Q: A glycine, with no side chain to cover its backbone, lies in a strand of the site on this target, a DUF4879 domain-containing protein from Clostridium. The binder is a nanobody.

Target sequence: MKNLAKVFSALALALGMFFITPTTQAQAVITAPALSYFEIGGMSEQPDEGYQMFQDNKVETDGTIYVKVQQMGYGNTSIKVNGASRNFQETNREAITEISPKQGRIVVGWNITYKIDNLPKGINNIEFMCIGTSSSRVMRDTAIILKL

Starting nanobody: QVQLVESGGGLVQTGGSLRLSCAASGRTFSDYAFGWFRQAPGKEREFVSSIGRYDGFTFYANSVKGRFTISRDNAKNTVYLQMNSLKAEDTAVYYCAAAERGGGLPYDPERYQYWGQGTQVTVSS

Predicted complex (target, then binder):
């Protein structure tokens, strides 16, 4: 039963020698959706859990929060805390899709979870900024969190 | 401006199910985010669930997560709350709310500019 796999492997090597073409010719989505929507949906002290109701937007953790945002269209995100750039980690990304008559199912947006570590004690003004990949469109949203 | 009318409340036994509906009239239903809140006698209004403008952006209070499901039908201008495995603690007036734009977290009632009149849900043992 495994002799057929060996024959196919040898055949694939021979064909590969004749057709070394860049498989990295990404067919860029010619009409990638422009950035049109960016909002903070909620924040949590725990990953992958439902959001608890924050009392007065207060956090008692070791300064780590998870922030869920919704983004329609393509863009790159940066985060500031009290006006200073902060490191962050994208921990989850869930695609939002639509049916395009010409392109089939395309990605038009995402629900994204960001992790921000080491929030200092006191008031934290958190600003998300998303800059459109194909435009100069800039969208922002902010939240205030008191780290106890 | 939007007007919201809840329906589907009633009396149900513990372990039962109800589906609440929130019919929105007015312009631009698809531009609103929606929330469900509830208030029991002598208690503050509390967040139950919310649904964003676009797919997959739903949030639930921990007390209802896994039992309640929020959904929306933009063609019918209606938001739903499917309530399963009902408990006595779920007895309350349920309110639908709509937010025109961001500017607050979905569990903050001040985010929402429009509120329905409420529908009574009573869970008896």
């Amino acid at each position: 039963m495994k002799n057929l796999a060996k024959v196919f492997s040898a055949l694939a090597l021979a064909l590969g020698m004749f057709f070394i073409t860049p498989t990295t010719q990404a067919q860029a989505v010619i009409t990638a959706p422009a950035l049109s929507y960016f909002e903070i949906g909620g924040m949590s002290e725990q990953p992958d859990e439902g959001y608890q109701m924050f009392q007065d937007n207060k956090v008692e953790t070791d300064g780590t929060i998870y922030v869920k945002v919704q983004q329609m269209g393509y863009g790159n995100t940066s985060i500031k805390v009290n006006g200073a750039s902060r490191n962050f980690q994208e921990t989850n990304r869930e695609a939002i899709t639509e049916i395009s008559p010409k392109q089939g199912r395309i990605v038009v947006g995402w629900n994204i979870t960001y992790k921000i570590d080491n929030l200092p004690k006191g008031i934290n003004n958190i600003e998300f900024m998303c800059i459109g990949t194909s435009s100069s469109r800039v969208m922002r949203d902010t939240a205030i969190i008191l780290k106890l | 401006q939007v007007q919201l009318v809840e329906s589907g409340g009633g009396l149900v036994q513990t372990g039962g199910s109800l589906r609440l509906s929130c019919a929105a009239s007015g312009r631009t239903f698809s531009d609103y985010a929606f929330g469900w809140f509830r208030q029991a006698p002598g208690k503050e209004r509390e967040f139950v669930s919310s649904i964003g403008r676009y797919d997959g952006f739903t949030f639930y209070a921990n007390s209802v997560k896994g039992r309640f499901t929020i959904s929306r039908d933009n063609a019918k201008n209606t938001v739903y709350l499917q309530m399963n495995s009902l408990k006595a603690e779920d007895t309350a007036v349920y309110y639908c709310a709509a937010a025109e734009r961001g500017g607050g977290l979905p569990y903050d009632p001040e985010r929402y500019q429009y509120w329905g009149q409420g529908t009574q849900v009573t869970v008896s043992s």

How do they meet?

A: Every structure and binding effect here is inferred by computation, not measured. Numbering is sequential along each chain, with no antibody scheme. That glycine is the target's G41, touched by F57 and F59 of the binder's CDR2 and P106 of its CDR3. Binder residues 54 to 56 make backbone hydrogen bonds to target Q70 and N111, and binder R111 forms a salt bridge with target E39.

Q: The first trial pairs F59T in CDR2 with Y107L in CDR3. What happens?

A: It scores far below the start. Binder F59 lies against target G41, Y51 and K68, and Y107 against target Y51, M53 and F54. With both rings gone, the variant cannot be placed reliably. Lost aromatic packing is a plausible cause.

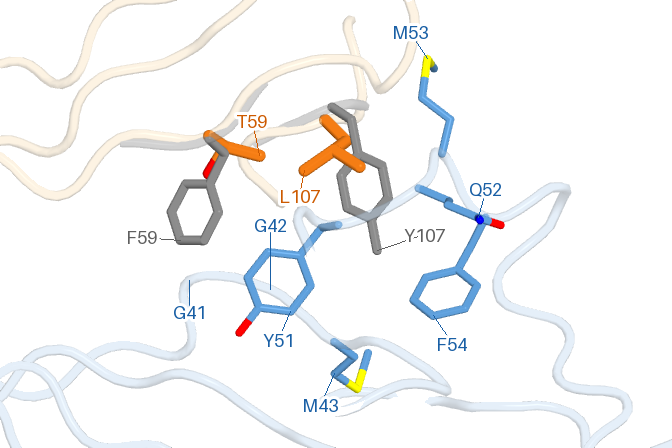
F59T and Y107L on the earlier pose near target G41, Y51 and F54, with old side chains gray, new ones orange and target residues blue. These views use one predicted model apiece and draw its polar contacts as dashes; the text counts only contacts that most of the models share.

Q: What about R53H and Y54G in CDR2, with G102A and Y107W in CDR3?

A: Predicted binding is greatly reduced, and no dependable pose emerges. Binder R53 rests on target Y37, while Y54 covers target Y37, Q70 and M72. Glycine removes that ring entirely, though any of the four substitutions could contribute.

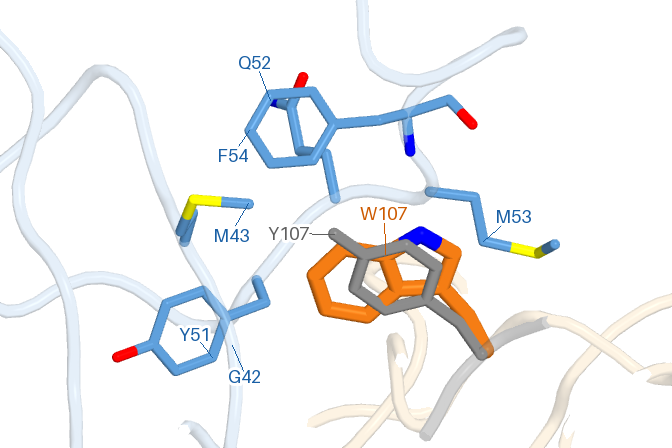
Y107W on the earlier pose near target Y51, M53 and F54.

Q: And R53S with G102H?

A: This is a far poorer predicted binder than the start, with no clear placement. Serine may be too short to reach target Y37, and histidine adds bulk where binder G102 just grazes target E39. The trial cannot separate the two.

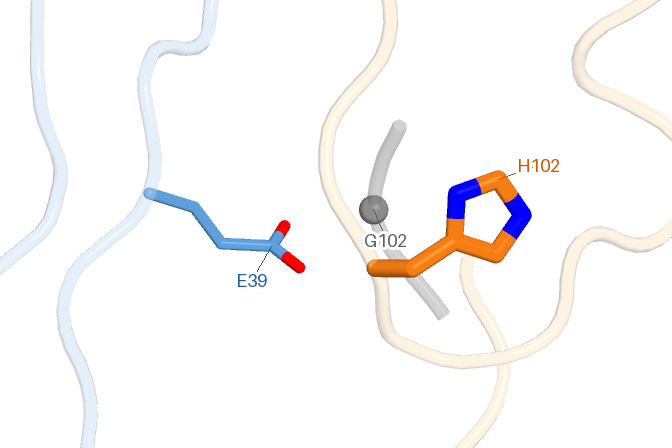
G102H on the earlier pose beside target E39.

Q: How does Y54H do alone?

A: It comes out far behind in the prediction. Histidine is aromatic, but smaller and more polar than tyrosine, so it probably covers target Y37, Q70 and M72 less well. The model is too uncertain to show its contacts.

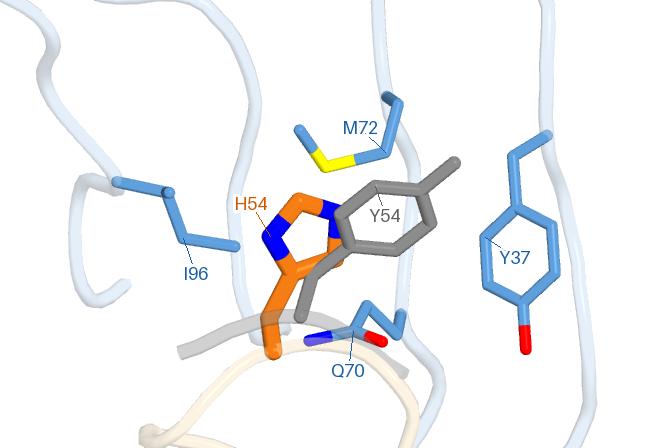
Y54H on the earlier pose near target Y37, Q70 and M72.

Q: What do D55A in CDR2 and G103S in CDR3 do?

A: Predicted binding is improved, and this becomes the running best. Binder A55 keeps the backbone hydrogen bonds to target Q70 and N111, which do not need the aspartate side chain. Position 103 has no lasting contact before or after. The contacts do not explain the gain.

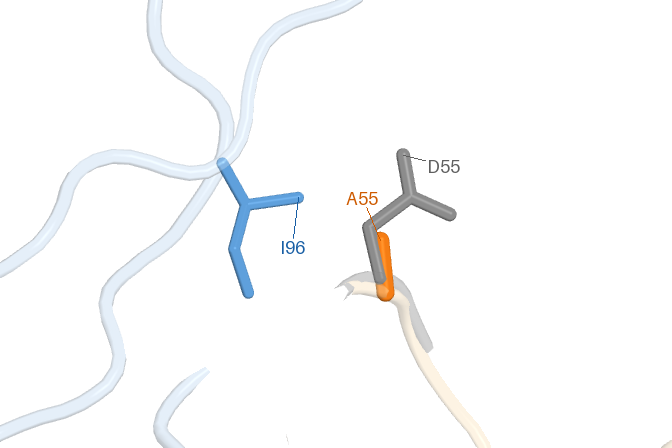
D55A beside target I96.

Q: What comes of adding F57P and Y107G?

A: The variant is expected to be a much weaker binder, and its pose is unresolved. Binder F57 spans target G41, K68, V69, Q70 and N111, while Y107 now touches target Q52, M53 and F54 and hydrogen-bonds to N57. Both rings disappear, and proline may also distort CDR2.

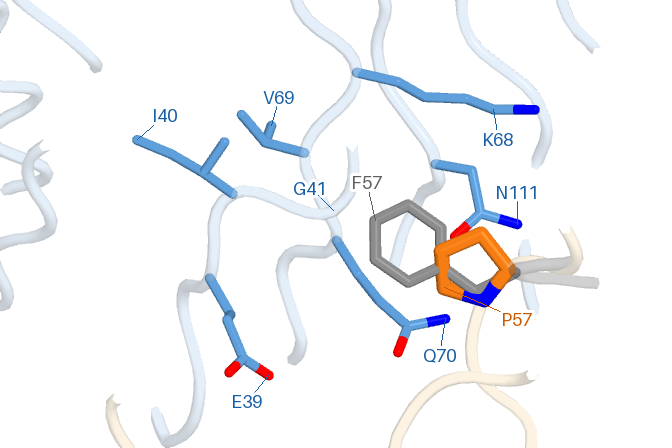
F57P on the earlier pose near target G41, K68 and Q70.

Q: How about R53I with Y54T?

A: It scores far below the running best, with no trustworthy placement. Both original residues lean on target Y37, and Y54 also reaches target Q70 and M72. Short, branched side chains probably cannot cover the same surface.

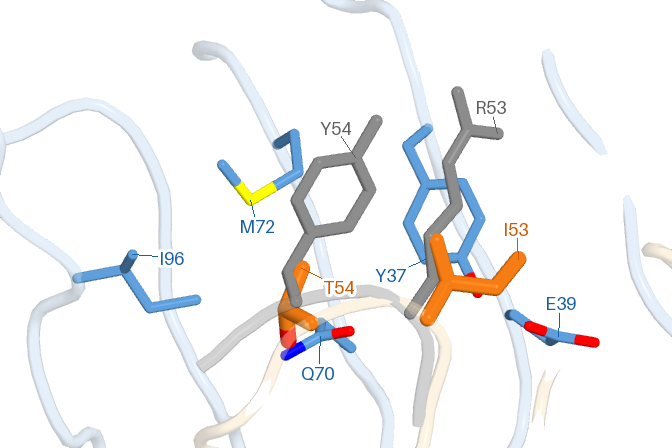
R53I and Y54T on the earlier pose near target Y37, Q70 and M72.

Q: What does A99K, in CDR3, change?

A: Predicted binding is essentially unchanged, so it is not carried forward. Binder A99 has no regular contact, whereas lysine forms a salt bridge with target E39. Binder R101 gains contacts with target F38 and E39, and F57 with target I40. The cost of taking charged groups out of water may offset these additions.

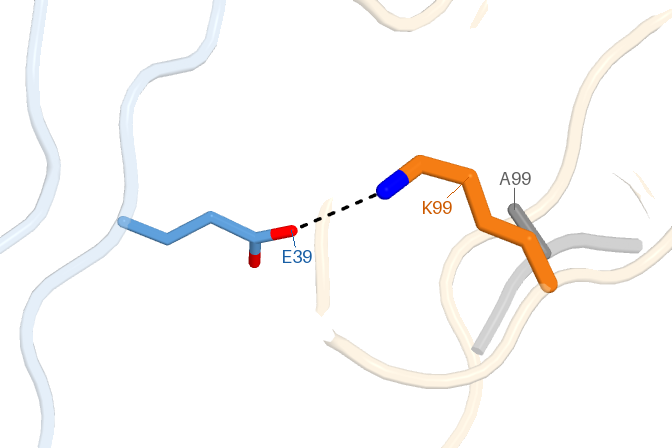
A99K beside target E39.

Q: And Y54I together with A55N?

A: The pair falls far behind in the prediction. Isoleucine keeps only target M72, losing Y37 and Q70, and both positions lose their backbone hydrogen bonds. A new backbone bond between binder Y60 and target Y51 does not compensate. Side chains apparently help hold this loop where its backbone can bond.

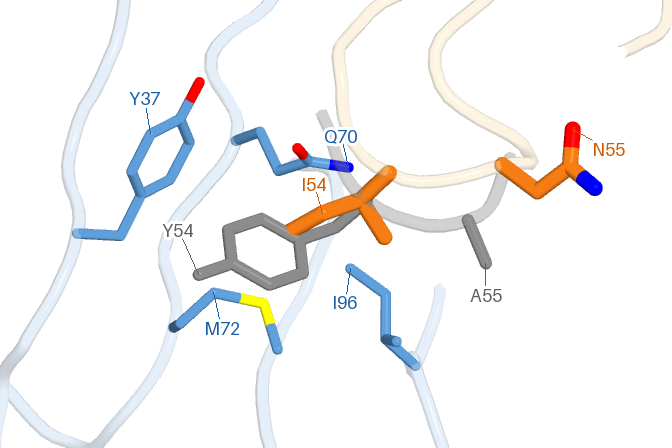
Y54I and A55N near target Y37, Q70 and M72.

Q: What happens with P106A in CDR3?

A: It is a better predicted binder and becomes the running best, keeping D55A and G103S. Proline only rests against target G41, whereas alanine makes a backbone-to-backbone hydrogen bond with it. Proline lacks an amide hydrogen, so restoring one likely lets CDR3 pair with the target strand.

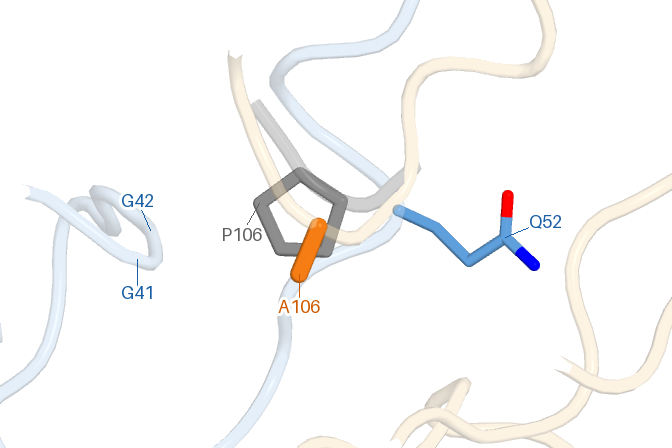
P106A near target G41, G42 and Q52.

Q: How do Y54R and F57P fare together?

A: Predicted binding is sharply reduced, and the model settles on no pose. The two binder rings both meet target Q70, with Y54 extending to target Y37 and M72 and F57 to target G41 and K68. A flexible charged chain and a proline presumably replace those flat surfaces poorly.

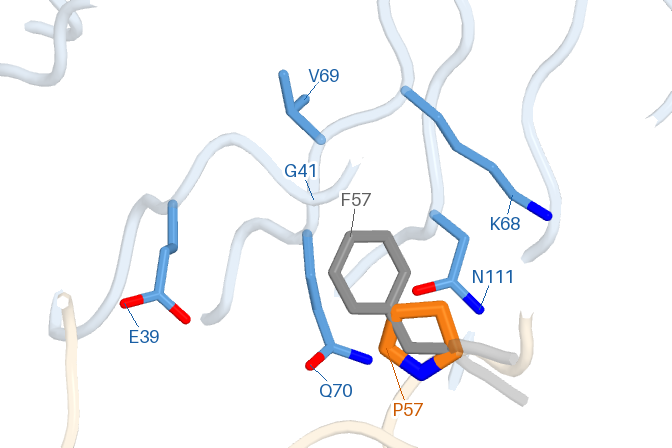
F57P on the earlier pose near target G41, V69 and N111.

Q: What about F59Y by itself?

A: It scores far below the running best. Binder F59 sits against target G41, G42, Y51 and K68, and tyrosine adds only a hydroxyl. That group may lack room or a hydrogen-bond partner, although there is no reliable pose to confirm this.

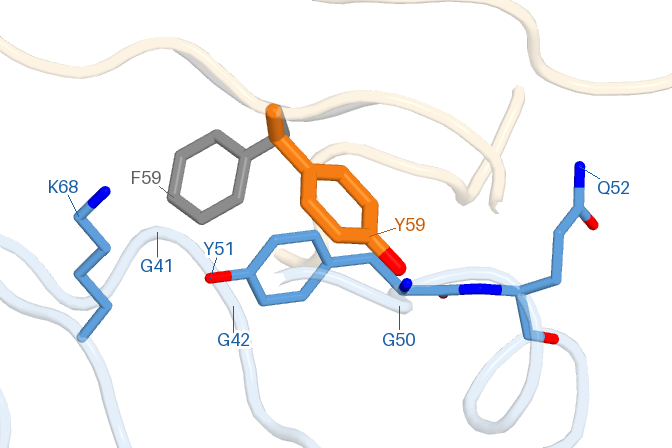
F59Y on the earlier pose near target G41, G42, Y51 and K68.

Q: And Y54S with L105P?

A: This is expected to be a far weaker binder, with no definite placement. Serine gives up the ring over target Y37, Q70 and M72. Binder L105 only brushes target I40 to M43 and N57, but proline there could disturb the neighbouring backbone bond from A106.

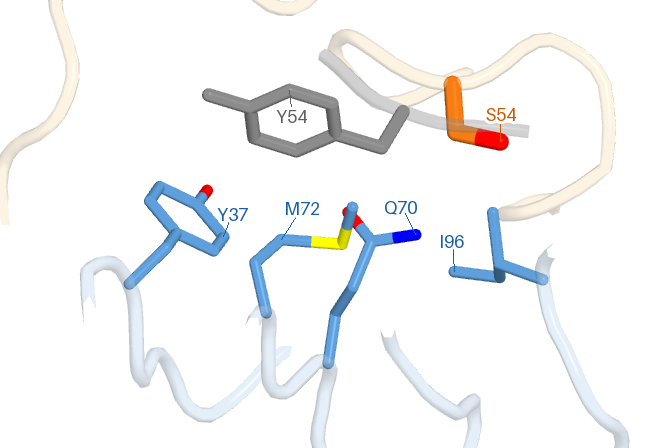
Y54S on the earlier pose near target Y37, Q70 and M72.

Q: What follows from A33S in CDR1, with Y107S, D108E and Q113E in CDR3?

A: The set comes out ahead in the prediction, and all four join the running best. Binder Y107 by now lies against only target F54, which serine still skims. The longer E108 hydrogen-bonds to target N57, where aspartate has no stable contact, while positions 33 and 113 remain without one. Elsewhere, binder S103 and the G104 backbone gain hydrogen bonds to target D141, and F57 reaches target I40. CDR3 may settle more snugly, but no single substitution can take the credit.

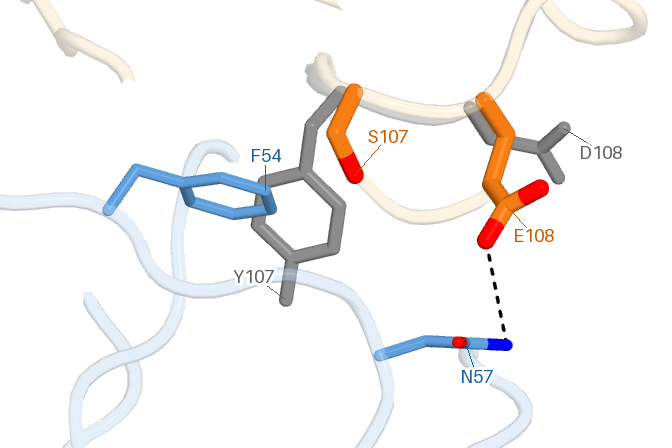
Y107S and D108E near target F54 and N57, with the old binder laid onto the new pose.

Q: How about G104M and L105S, both in CDR3?

A: They make a much poorer predicted binder. The backbone of binder G104 bonds to target D141 and T142, and L105 now nestles against target G42, M43, N57 and A143. Their replacements make only glancing contacts, and binder S103 loses its bond to D141. This stretch may need both glycine's flexibility and leucine's nonpolar bulk.

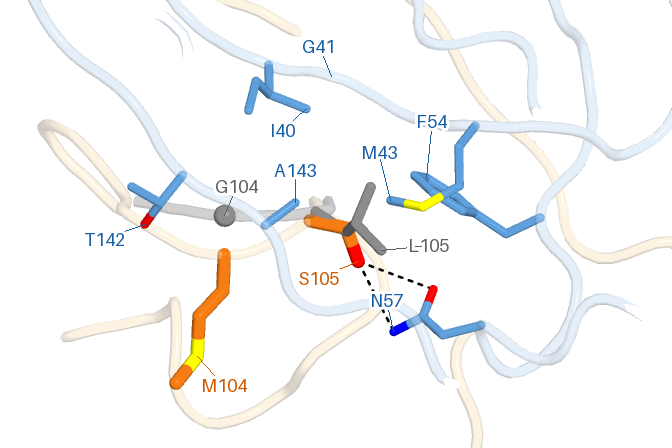
G104M and L105S near target M43, N57 and T142.

Q: What does Y54F do?

A: It scores about level with the running best, which keeps tyrosine. Phenylalanine loses target F18 but retains Y37, Q70 and M72, along with the backbone bond to Q70. Set beside Y54H, this suggests that the six-membered ring matters and the hydroxyl adds little.

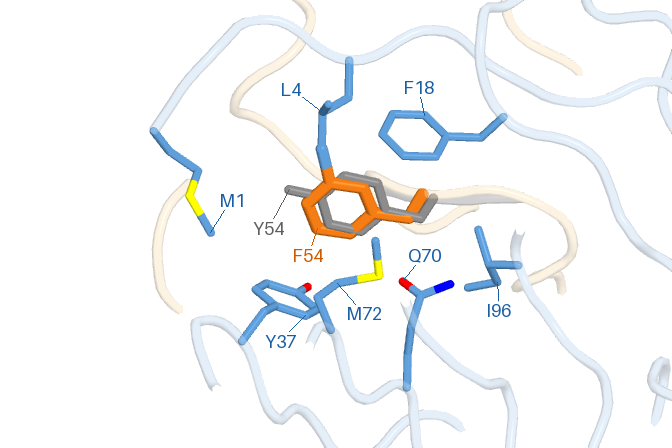
Y54F near target F18, Y37, Q70 and M72.

Q: And F59I with G104R?

A: Predicted binding is reduced. Isoleucine holds on to target G41 but loses G42 and K68. Arginine keeps the backbone bond to target T142, but the bonds from binder positions 103 and 104 to target D141 disappear, and binder F57 and A106 lose some packing. Either substitution could be loosening the fit.

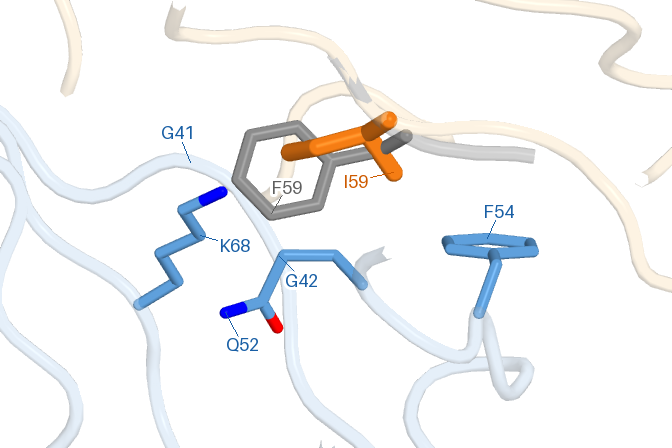
F59I near target G41, G42 and K68.

Q: What about R53G, G56S, F59K and L105G together?

A: The variant lands far behind in the prediction and has no credible pose. The glycines strip away side chains that meet target Y37 and M43, and lysine brings a like charge near target K68. Serine might also upset the backbone bond from binder G56 to target N111. Their separate effects are unknown.

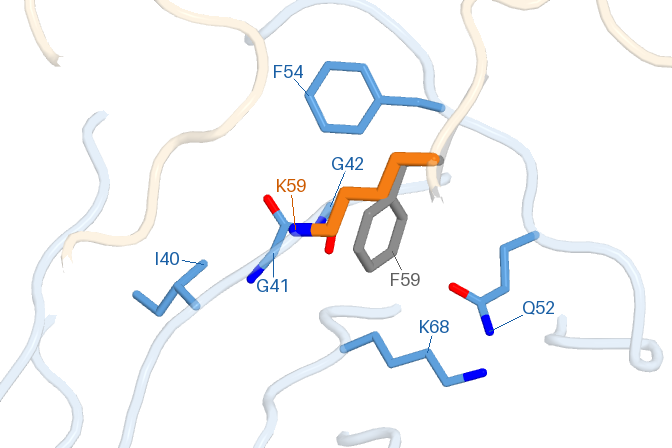
F59K on the earlier pose near target G41, G42 and K68.

Q: Which design is best overall?

A: It is the one carrying A33S, D55A, G103S, P106A, Y107S, D108E and Q113E. It scores far above the start, with a confidently predicted interface.

Final sequence: QVQLVESGGGLVQTGGSLRLSCAASGRTFSDYSFGWFRQAPGKEREFVSSIGRYAGFTFYANSVKGRFTISRDNAKNTVYLQMNSLKAEDTAVYYCAAAERGSGLASEPERYEYWGQGTQVTVSS

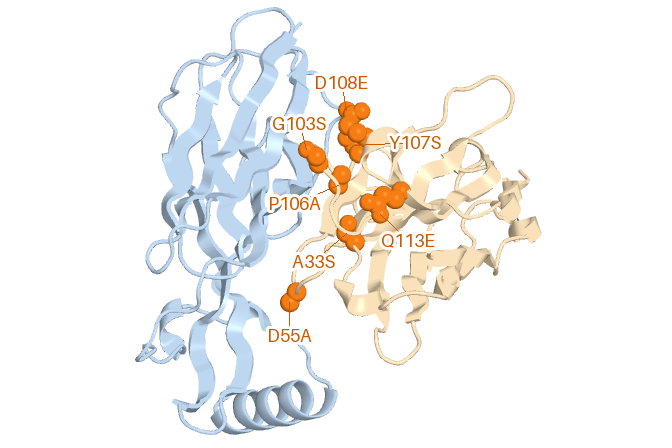
The whole final complex, with the target pale blue, the binder pale orange and side chains that differ from the start as orange spheres.

Q: What does this target want from a binder?

A: The predictions favor an aromatic CDR2: tyrosine or phenylalanine at 54 over target Y37, Q70 and M72, and phenylalanine at 57 and 59 around target G41 and K68. Alanine suits 55, where it keeps the backbone bonds and, in the final design, touches target F18, F19 and I20.

In CDR3 they favor a backbone free to pair with the target's strands, with G104 at target T142 and alanine rather than proline at 106, against target G41. Binder L105 supplies nonpolar packing, while S103, E108 and R111 make polar links to target D141, N57 and E39 respectively.

They disfavor histidine or non-aromatic residues at 54, and even an added hydroxyl at 59. Keeping binder R53, F57, G104 and L105 also looks preferable, though these change only alongside other substitutions. An extra salt bridge to target E39 brings no predicted gain.